# Antibody substitutions against an HPt domain

A helical phenylalanine, surrounded by aliphatic and acidic side chains, marks the binding site on the target, an HPt domain-containing protein from Rhodobacterales.

Target: MIDWTRIRELRDEIGQDDFQEIVDLFLFEVEDTIAELDAVSGNACLLEQKLHFLKGSALNLGFEALSRHCRAGERAAAKGNPEDVDFAQLKDIFMRSRAAFFREVKTQLAA

Starting antibody Fv: VH: QVQLVQSGAEVKKPGSSVKVSCKASGGSLKHSFFHWVRQAPGQGLEWIGRIIYISLRANYNQKFKGRATITADKSTSTAYMELSSLRSEDTAVYYCARLSVDPLDHGTYWGQGTLVTVSS VL: QIQLTQSPSSLSASVGDRVTITCSASSSVSRVWWYQQKPGKAPKAWIYYTSNLESGVPSRFSGSGSGTDYTLTISSLQPEDFATYYCQQSSSGAWTFGGGTKVEIK

In silico complex, binder last:
């Protein structure tokens, strides 16, 4: 679900003092993009672009499950099948990933 | 993709200040970190500090704290480094370098360098 | 603050030789970058994340290592490989460079 090696790399690149602020910004980007998906659901091109962006934001947070589902949705939209994208599933995966992240982050980054 | 163009060479007197610009273009700059590195003649690379583009928060090498100020202007996609109280030892080529924390954008891009000469 | 010690500081080798440059960190780091710099030019990104070649870098270059010990290897030195090579790491947002290794063709 979460790539903790990626999260440790992110902390090392950002620095401990700024890490939480940047994580909060990435979380906001993901939440904002998910909230926008319904508005573009009938437009395969815009949906593909939004899912591509969401995939990138998920990778930054190490949210592997979310990133995989975004890639699958991106591919479906690119093929002209935007109706195959399950927005409720994407939101559920995000909420579970976020919960796991906050539950484990102190333990995982203590190393 | 990302290109960095720095301001031109400068000749300065001891005790003065210099402000070097680094204009970025190409690619997404949203998750960028702009680093400043200098190289005195015949010497290695020395890190001065960096700015986080999205938050505009800067951090510095302790050696330059109190003399270096790193800023950015998002409206012009330009990072700046100002070094005050110049001395002859500050004669160097000053580089900006950009990196992204995005895992798919792994390249480090460098500006062409700006020669700053400090002489009386 | 993490220090990087490059070895050797300079070397002279013949075309076709295998060249190895080492970069030792004062404490463990997750990865290093390598840069090639020719006289009068900006450093050029060469190897990222320890072992990945940047676009256009010849396959005779390779990088490896972990923890405190990292290497850049040129399997068969060519005349165009004359340059100074720097390793670099990032920790807590701070960049640290090795002192450089100047490679000269004999």
């Amino acid at each position: 679900m979460i790539d903790w090696t990626r999260i440790r790399e992110l902390r090392d690149e950002i620095g401990q003092d700024d890490f939480q602020e940047i994580v909060d910004l990435f979380l906001f980007e993901v939440e904002d993009t998910i909230a926008e998906l319904d508005a573009v659901s009938g437009n395969a091109c815009l949906l593909e672009q939004k899912l591509h962006f969401l995939k990138g934001s998920a990778l930054n947070l190490g949210f592997e499950a979310l990133s995989r589902h975004c890639r699958a949705g991106e591919r479906a939209a690119a093929k002209g099948n935007p109706e195959d994208v399950d927005f409720a599933q994407l939101k559920d995966i995000f909420m579970r990933s976020r919960a796991a992240f906050f539950r484990e982050v102190k333990t995982q980054l203590a190393a | 993709q990302v290109q960095l163009v720095q301001s031109g060479a400068e000749v300065k007197k001891p005790g003065s200040s210099v402000k070097v610009s680094c204009k970025a273009s190409g690619g997404s700059l949203k998750h960028s970190f702009f680093h400043w590195v200098r190289q005195a003649p015949g010497q290695g690379l020395e890190w001065i500090g960096r700015i986080i583009y999205i938050s505009l928060r800067a951090n510095y090498n302790q050696k330059f704290k109190g003399r270096a100020t790193i800023t950015a202007d998002k409206s012009t996609s330009t990072a700046y480094m100002e070094l005050s109280s110049l001395r002859s030892e500050d004669t160097a080529v000053y580089y900006c370098a950009r990196l992204s924390v995005d895992p798919l954008d792994h390249g480090t891009y460098w500006g062409q360098g700006t020669l700053v000469t400090v002489s009386s | 603050q993490i220090q990087l010690t490059q070895s050797p500081s300079s070397l002279s080798a013949s075309v076709g030789d295998r060249v190895t440059i080492t970069c030792s960190a004062s404490s463990s780091v997750s990865r290093v970058w390598w840069y090639q710099q020719k006289p009068g030019k900006a450093p050029k990104a060469w190897i990222y994340y320890t072992s990945n070649l940047e676009s256009g870098v010849p396959s005779r270059f390779s990088g490896s290592g972990s923890g405190t010990d990292y290497t850049l290897t040129i399997s068969s030195l060519q005349p165009e490989d004359f340059a100074t090579y720097y390793c670099q790491q990032s920790s807590s947002g701070a960049w640290t460079f090795g002192g450089g290794t100047k490679v000269e063709i004999k």

All structures here are predicted, and each effect is computed from the modelled interface, not measured. Numbering runs sequentially along each chain. Each variant is made from, and compared with, the best design so far, called the baseline.

## Heavy-chain I52Y/R57I

What does I52Y/R57I do in CDR-H2? It is expected to reduce affinity. Both original residues rest against target D18, and the arginine forms a salt bridge with it. The variant cannot be placed reliably, so the lost charge pair is only a possible cause.

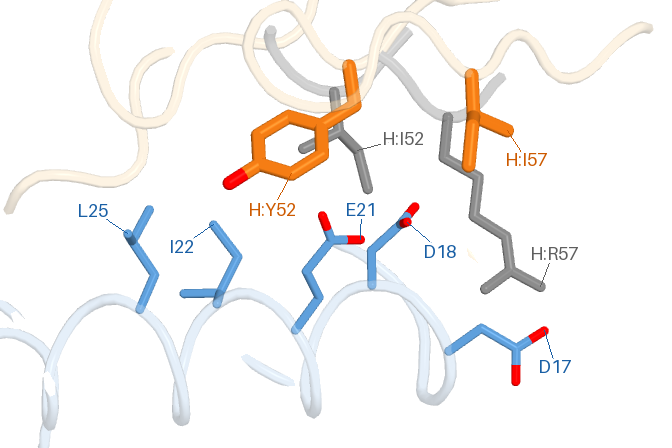
Heavy-chain I52Y/R57I, with old side chains in gray, new ones in orange and target residues, including D18, E21 and I22, in blue. These views use one predicted model apiece and draw its polar contacts as dashes; the discussion ignores those that don't recur across predictions.

## Heavy-chain R50P

How does R50P fare? Predicted affinity is about the same, and the baseline stays. Proline gives up a salt bridge to target D18 and hydrogen bonds to the backbone of target E13 and I14. A new hydrogen bond from heavy-chain N59 to D18 may compensate.

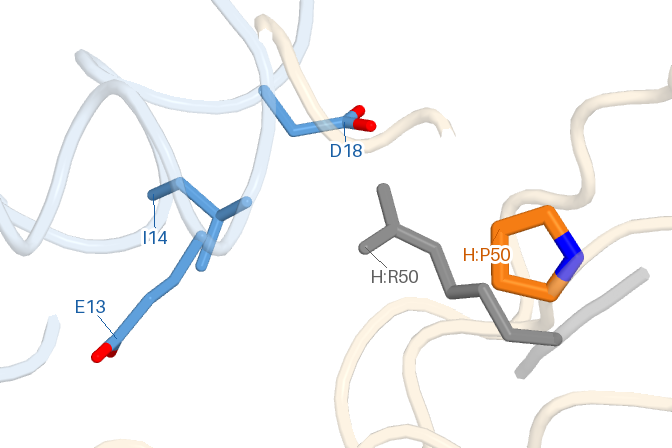
Heavy-chain R50P with target E13, I14 and D18.

## Heavy-chain H31T

What follows from H31T in CDR-H1? A weaker binder is expected. Histidine lies against target F26 and hydrogen-bonds to target E29. Threonine may be too short to do both, though the variant's placement is uncertain.

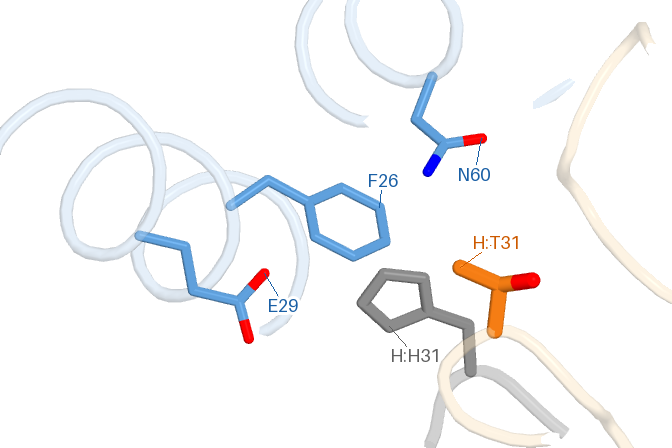
Heavy-chain H31T with target F26, E29 and N60.

## Light-chain G93N

Does G93N matter in CDR-L3? Little change in affinity is expected, and glycine stays. Its backbone hydrogen bond to target D12 gives way to faint contacts with target I14, G15 and D18. New packing between heavy-chain K30 and target E29 may offset the loss.

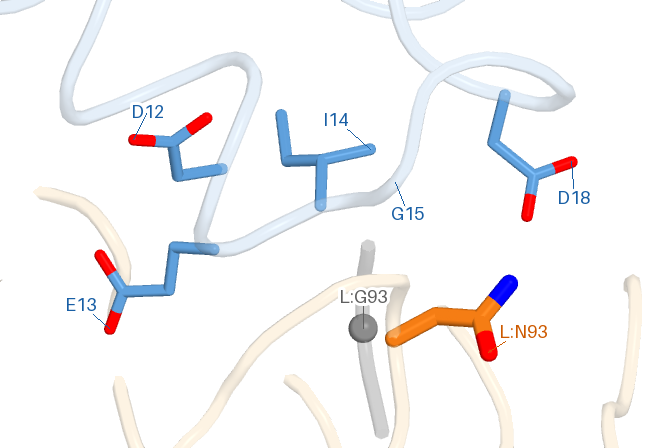
Light-chain G93N with target D12, I14, G15 and D18.

## Heavy-chain L99F/L104Y

What happens when L99F/L104Y puts two rings in CDR-H3? The variant is expected to be a far stronger binder and becomes the baseline. Phenylalanine reaches target E13, where leucine had no stable contact. Position 104 leaves target L59 to lie against target H52 and G56, hydrogen-bonding to their backbone.

The backbone hydrogen bond of heavy-chain V101 also moves from target R6 to N60, suggesting that the pair reseats the loop.

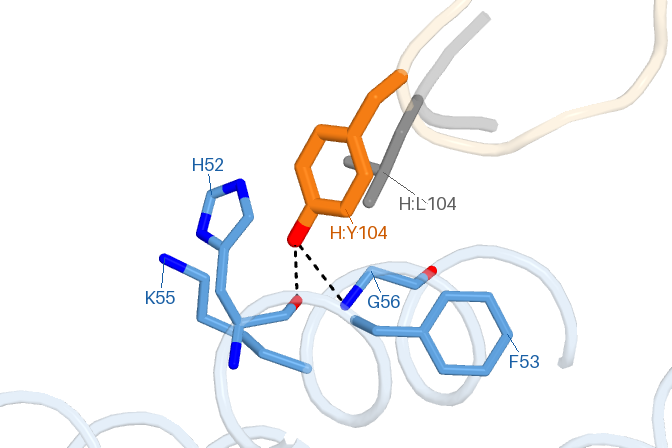
Heavy-chain L104Y with target H52, F53 and G56, the old binder overlaid on the new pose.

## Heavy-chain V101L

How does the extra carbon of V101L play out? It is expected to enhance affinity and is carried forward. Leucine keeps the contact with target F26 and the backbone bond to N60, while exchanging target L10 for I14. Its longer reach probably suits this hydrophobic patch.

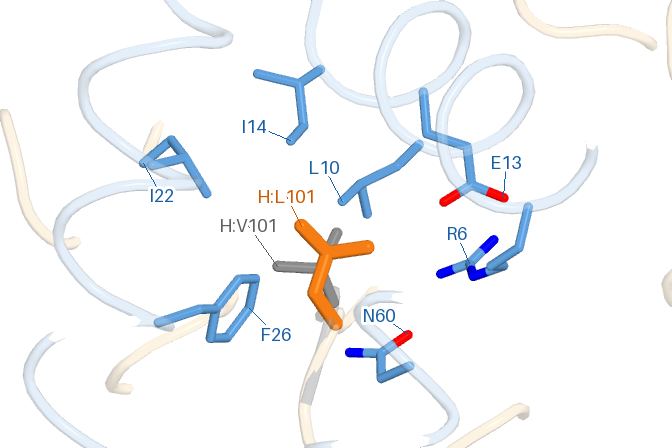
Heavy-chain V101L with target L10, I14, F26 and N60.

## Heavy-chain F99L

What if F99L restores the original leucine? A much weaker binder is expected. Leucine still touches target E13, but heavy-chain L101 switches its backbone bond from target N60 to R6, and heavy-chain P103 leaves target G56 and S57. The ring thus appears to help position the loop.

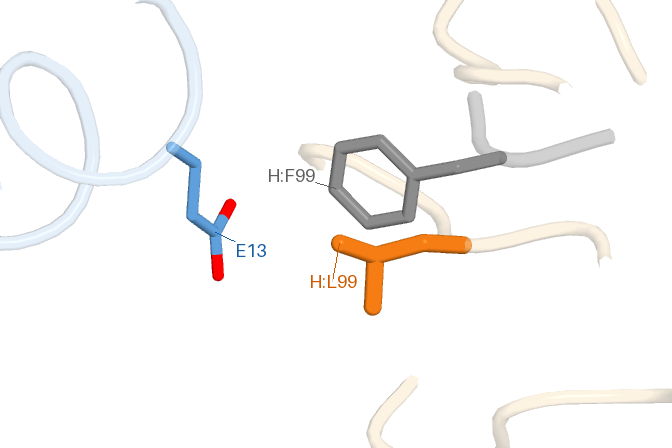
Heavy-chain F99L with target E13.

## Heavy-chain R57F

What comes of exchanging charge for a ring in R57F? It is expected to reduce affinity sharply. Arginine forms salt bridges with target D18 and E21, which phenylalanine cannot do. No dependable pose emerges, but this acidic patch seems to favor a positive charge here.

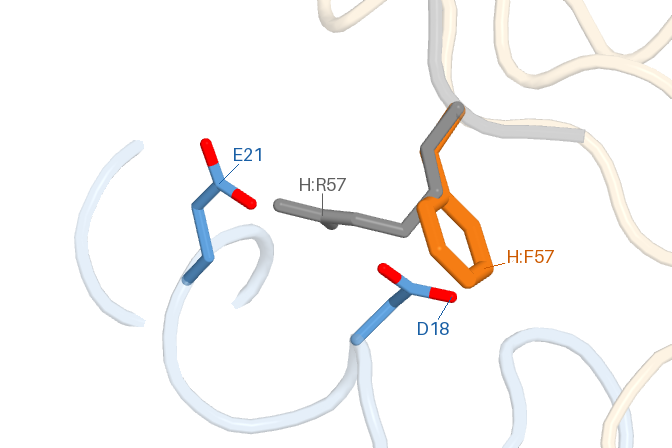
Heavy-chain R57F with target D18 and E21, the variant overlaid on the earlier pose.

## Heavy-chain L101I/light-chain G93V

How do the beta-branched residues of L101I/G93V fare? This variant is expected to be a far weaker binder. Isoleucine trades target I14 for L10, and its backbone bonds to target R6 instead of N60. Valine loses glycine's backbone bond to target D12. Either substitution could be responsible.

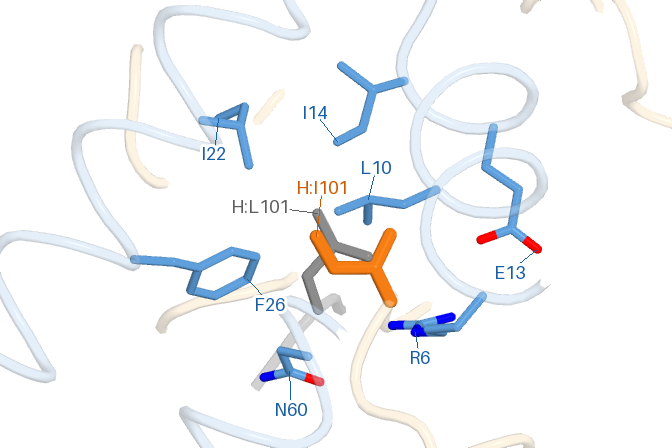
Heavy-chain L101I with target R6, L10, I14, F26 and N60.

## Heavy-chain F99D/Y104L

What is the effect of F99D/Y104L? The pair is expected to reduce affinity greatly. Aspartate loses the contact with target E13, whose like charge may repel it. Leucine returns to target L59, giving up target H52 and G56, and the backbone of heavy-chain L101 again turns to target R6.

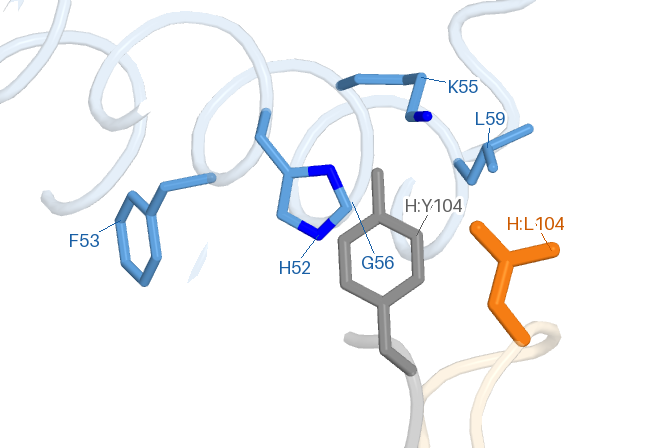
Heavy-chain Y104L with target H52, G56 and L59.

## Heavy-chain I52A/light-chain S92D

Where does I52A/S92D lead? The variant is expected to be a stronger binder, and both substitutions join the baseline. Alanine only grazes target D18, against which isoleucine packed, while heavy-chain S55 gains a hydrogen bond to it. Aspartate keeps serine's backbone bond to target D12 and adds a hydrogen bond to the backbone of target Q16. Their contributions cannot be separated.

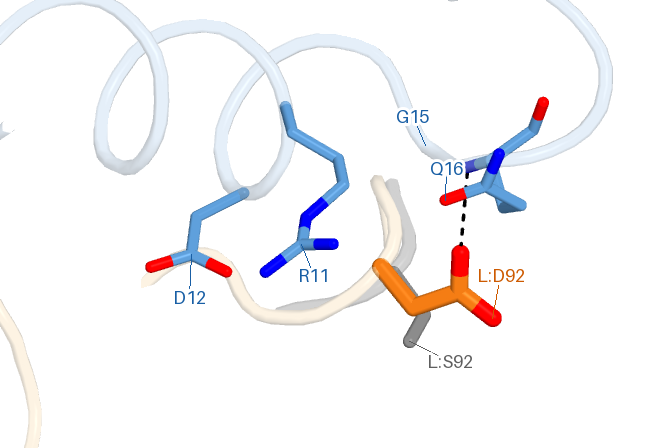
Light-chain S92D with target R11, D12, G15 and Q16.

## Heavy-chain A52F

Does the bulk of A52F make a difference? Expected affinity is much the same, so alanine remains. The ring covers target D18, E21 and I22, but hydrogen bonds from heavy-chain S55 to target D18 and heavy-chain R57 to the target D17 backbone disappear. Gains and losses may cancel.

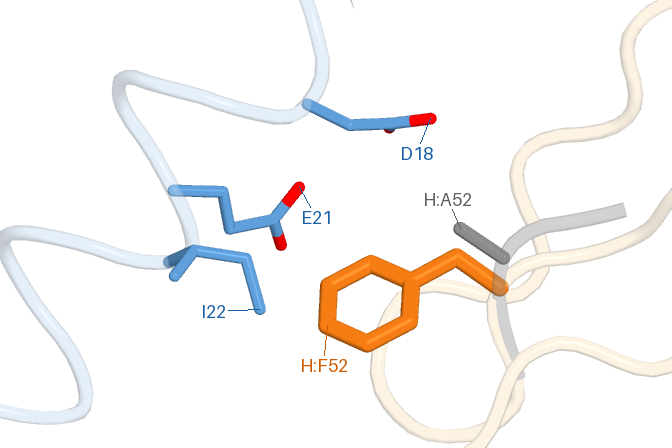
Heavy-chain A52F with target D18, E21 and I22.

## Heavy-chain T108Q

What about T108Q at the end of CDR-H3? It is expected to leave affinity roughly unchanged and is not kept. Neither residue makes lasting contact with the target, which is the likely explanation.

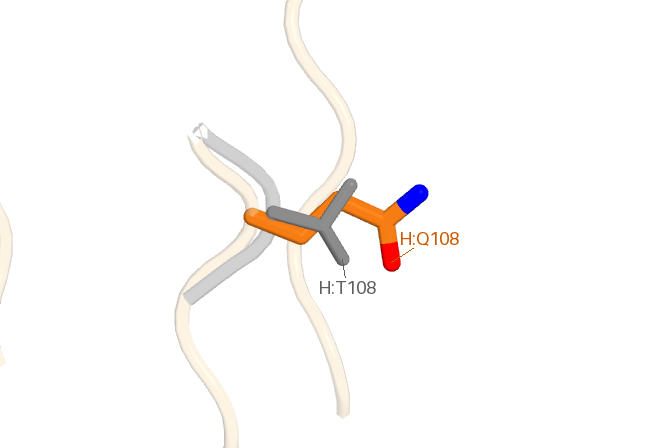
Heavy-chain T108Q, with no target residue near enough to draw.

## Heavy-chain A52E/light-chain S30N

How does A52E/S30N compare? It is expected to be a weaker binder. Asparagine retains serine's hydrogen bond to target D12 and adds contact with target E9. Glutamate presses against target D18 and I22, and heavy-chain S55 loses its bond to D18. Repulsion between the acids is plausible, though neither substitution is tested alone.

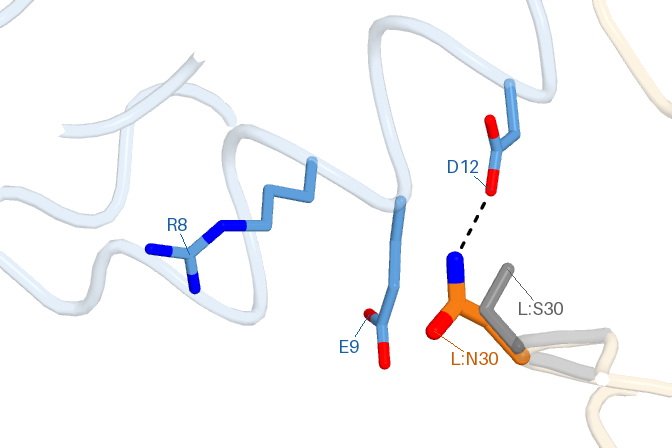
Light-chain S30N with target R8, E9 and D12.

## Heavy-chain Y104H

What does the smaller ring of Y104H do? It is expected to enhance affinity and enters the baseline. Histidine gives up tyrosine's contacts with target H52 and G56 and settles against target F53, as does heavy-chain P103. Packing on this aromatic residue may outweigh the lost hydrogen bonds.

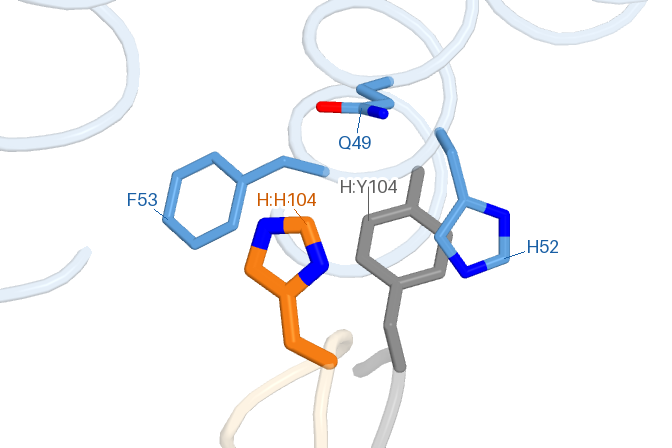
Heavy-chain Y104H with target Q49, H52 and F53, the old binder overlaid on the new pose.

## Heavy-chain I54L

Does moving a branch with I54L matter? Predicted affinity holds about level, and isoleucine stays. Leucine sits against target E21 and L25, which isoleucine merely brushes, but the closer contact brings no evident benefit.

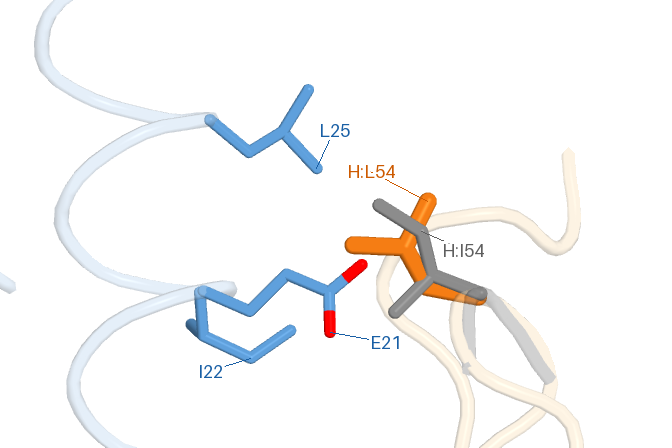
Heavy-chain I54L with target E21, I22 and L25.

## Heavy-chain F33H

What happens with the more polar ring of F33H? The substitution is expected to reduce affinity. Phenylalanine spans target I14, D18 and I22, whereas histidine retains only I14. The two isoleucines probably favor a larger, nonpolar partner.

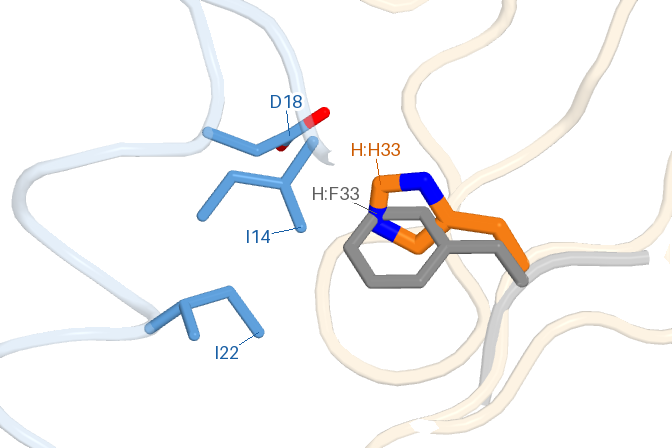
Heavy-chain F33H with target I14, D18 and I22.

## Heavy-chain F99T/light-chain D92N

What results from F99T/D92N? The expectation is a weaker binder. Asparagine preserves aspartate's bonds to the backbone of target D12 and Q16, while threonine loses the contact with target E13. The missing ring is the likelier cause given heavy-chain F99L, though the lost charge may contribute.

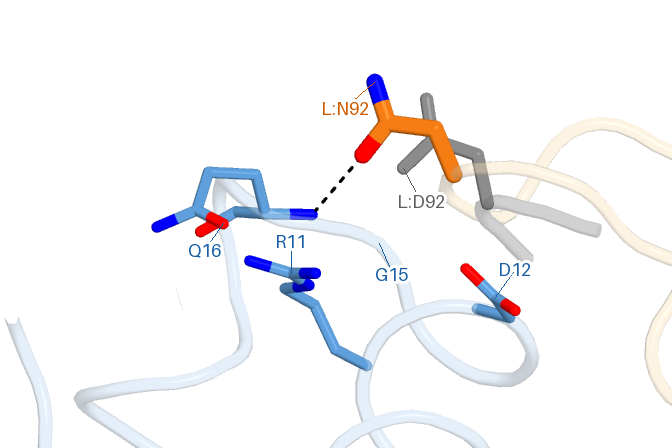
Light-chain D92N with target R11, D12, G15 and Q16.

## Heavy-chain I52A/L99F/V101L/L104H with light-chain S92D

The best design overall carries these substitutions and is expected to be a far stronger binder than the start, with a confidently modelled interface.

Final sequence: VH: QVQLVQSGAEVKKPGSSVKVSCKASGGSLKHSFFHWVRQAPGQGLEWIGRIAYISLRANYNQKFKGRATITADKSTSTAYMELSSLRSEDTAVYYCARFSLDPHDHGTYWGQGTLVTVSS VL: QIQLTQSPSSLSASVGDRVTITCSASSSVSRVWWYQQKPGKAPKAWIYYTSNLESGVPSRFSGSGSGTDYTLTISSLQPEDFATYYCQQSSDGAWTFGGGTKVEIK

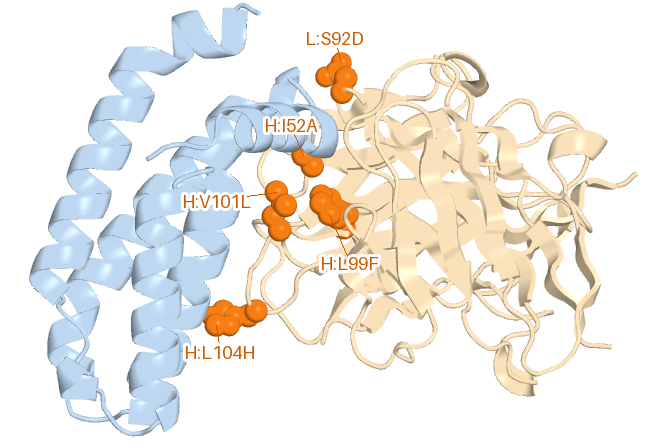
The final complex, with the target in pale blue, the binder in pale orange and side chains that differ from the start as orange spheres.

## What this target wants from a binder

In the heavy-chain CDR-H3, the predictions favor phenylalanine at 99 against target E13, leucine at 101 against target F26, and histidine at 104 against target F53. The higher-ranked designs bond the backbone of heavy-chain 101 to target N60 instead of R6.

Elsewhere they favor heavy-chain H31 beside target F26 and E29, a nonpolar ring at heavy-chain 33 over target I14 and I22, and positively charged heavy-chain R57 at target D18. Light-chain D92 and G93 hold the target backbone around D12, although asparagine is tolerated at 93.

Heavy-chain 50, 54 and 108 accept the substitutions tried, and heavy-chain 52 takes alanine or phenylalanine about equally. On the heavy chain, the predictions argue against removing the ring at 99, placing a hydrophobic residue at 57, shortening 31 or making 33 polar, and, less certainly, against an acid at 52 beside target D18.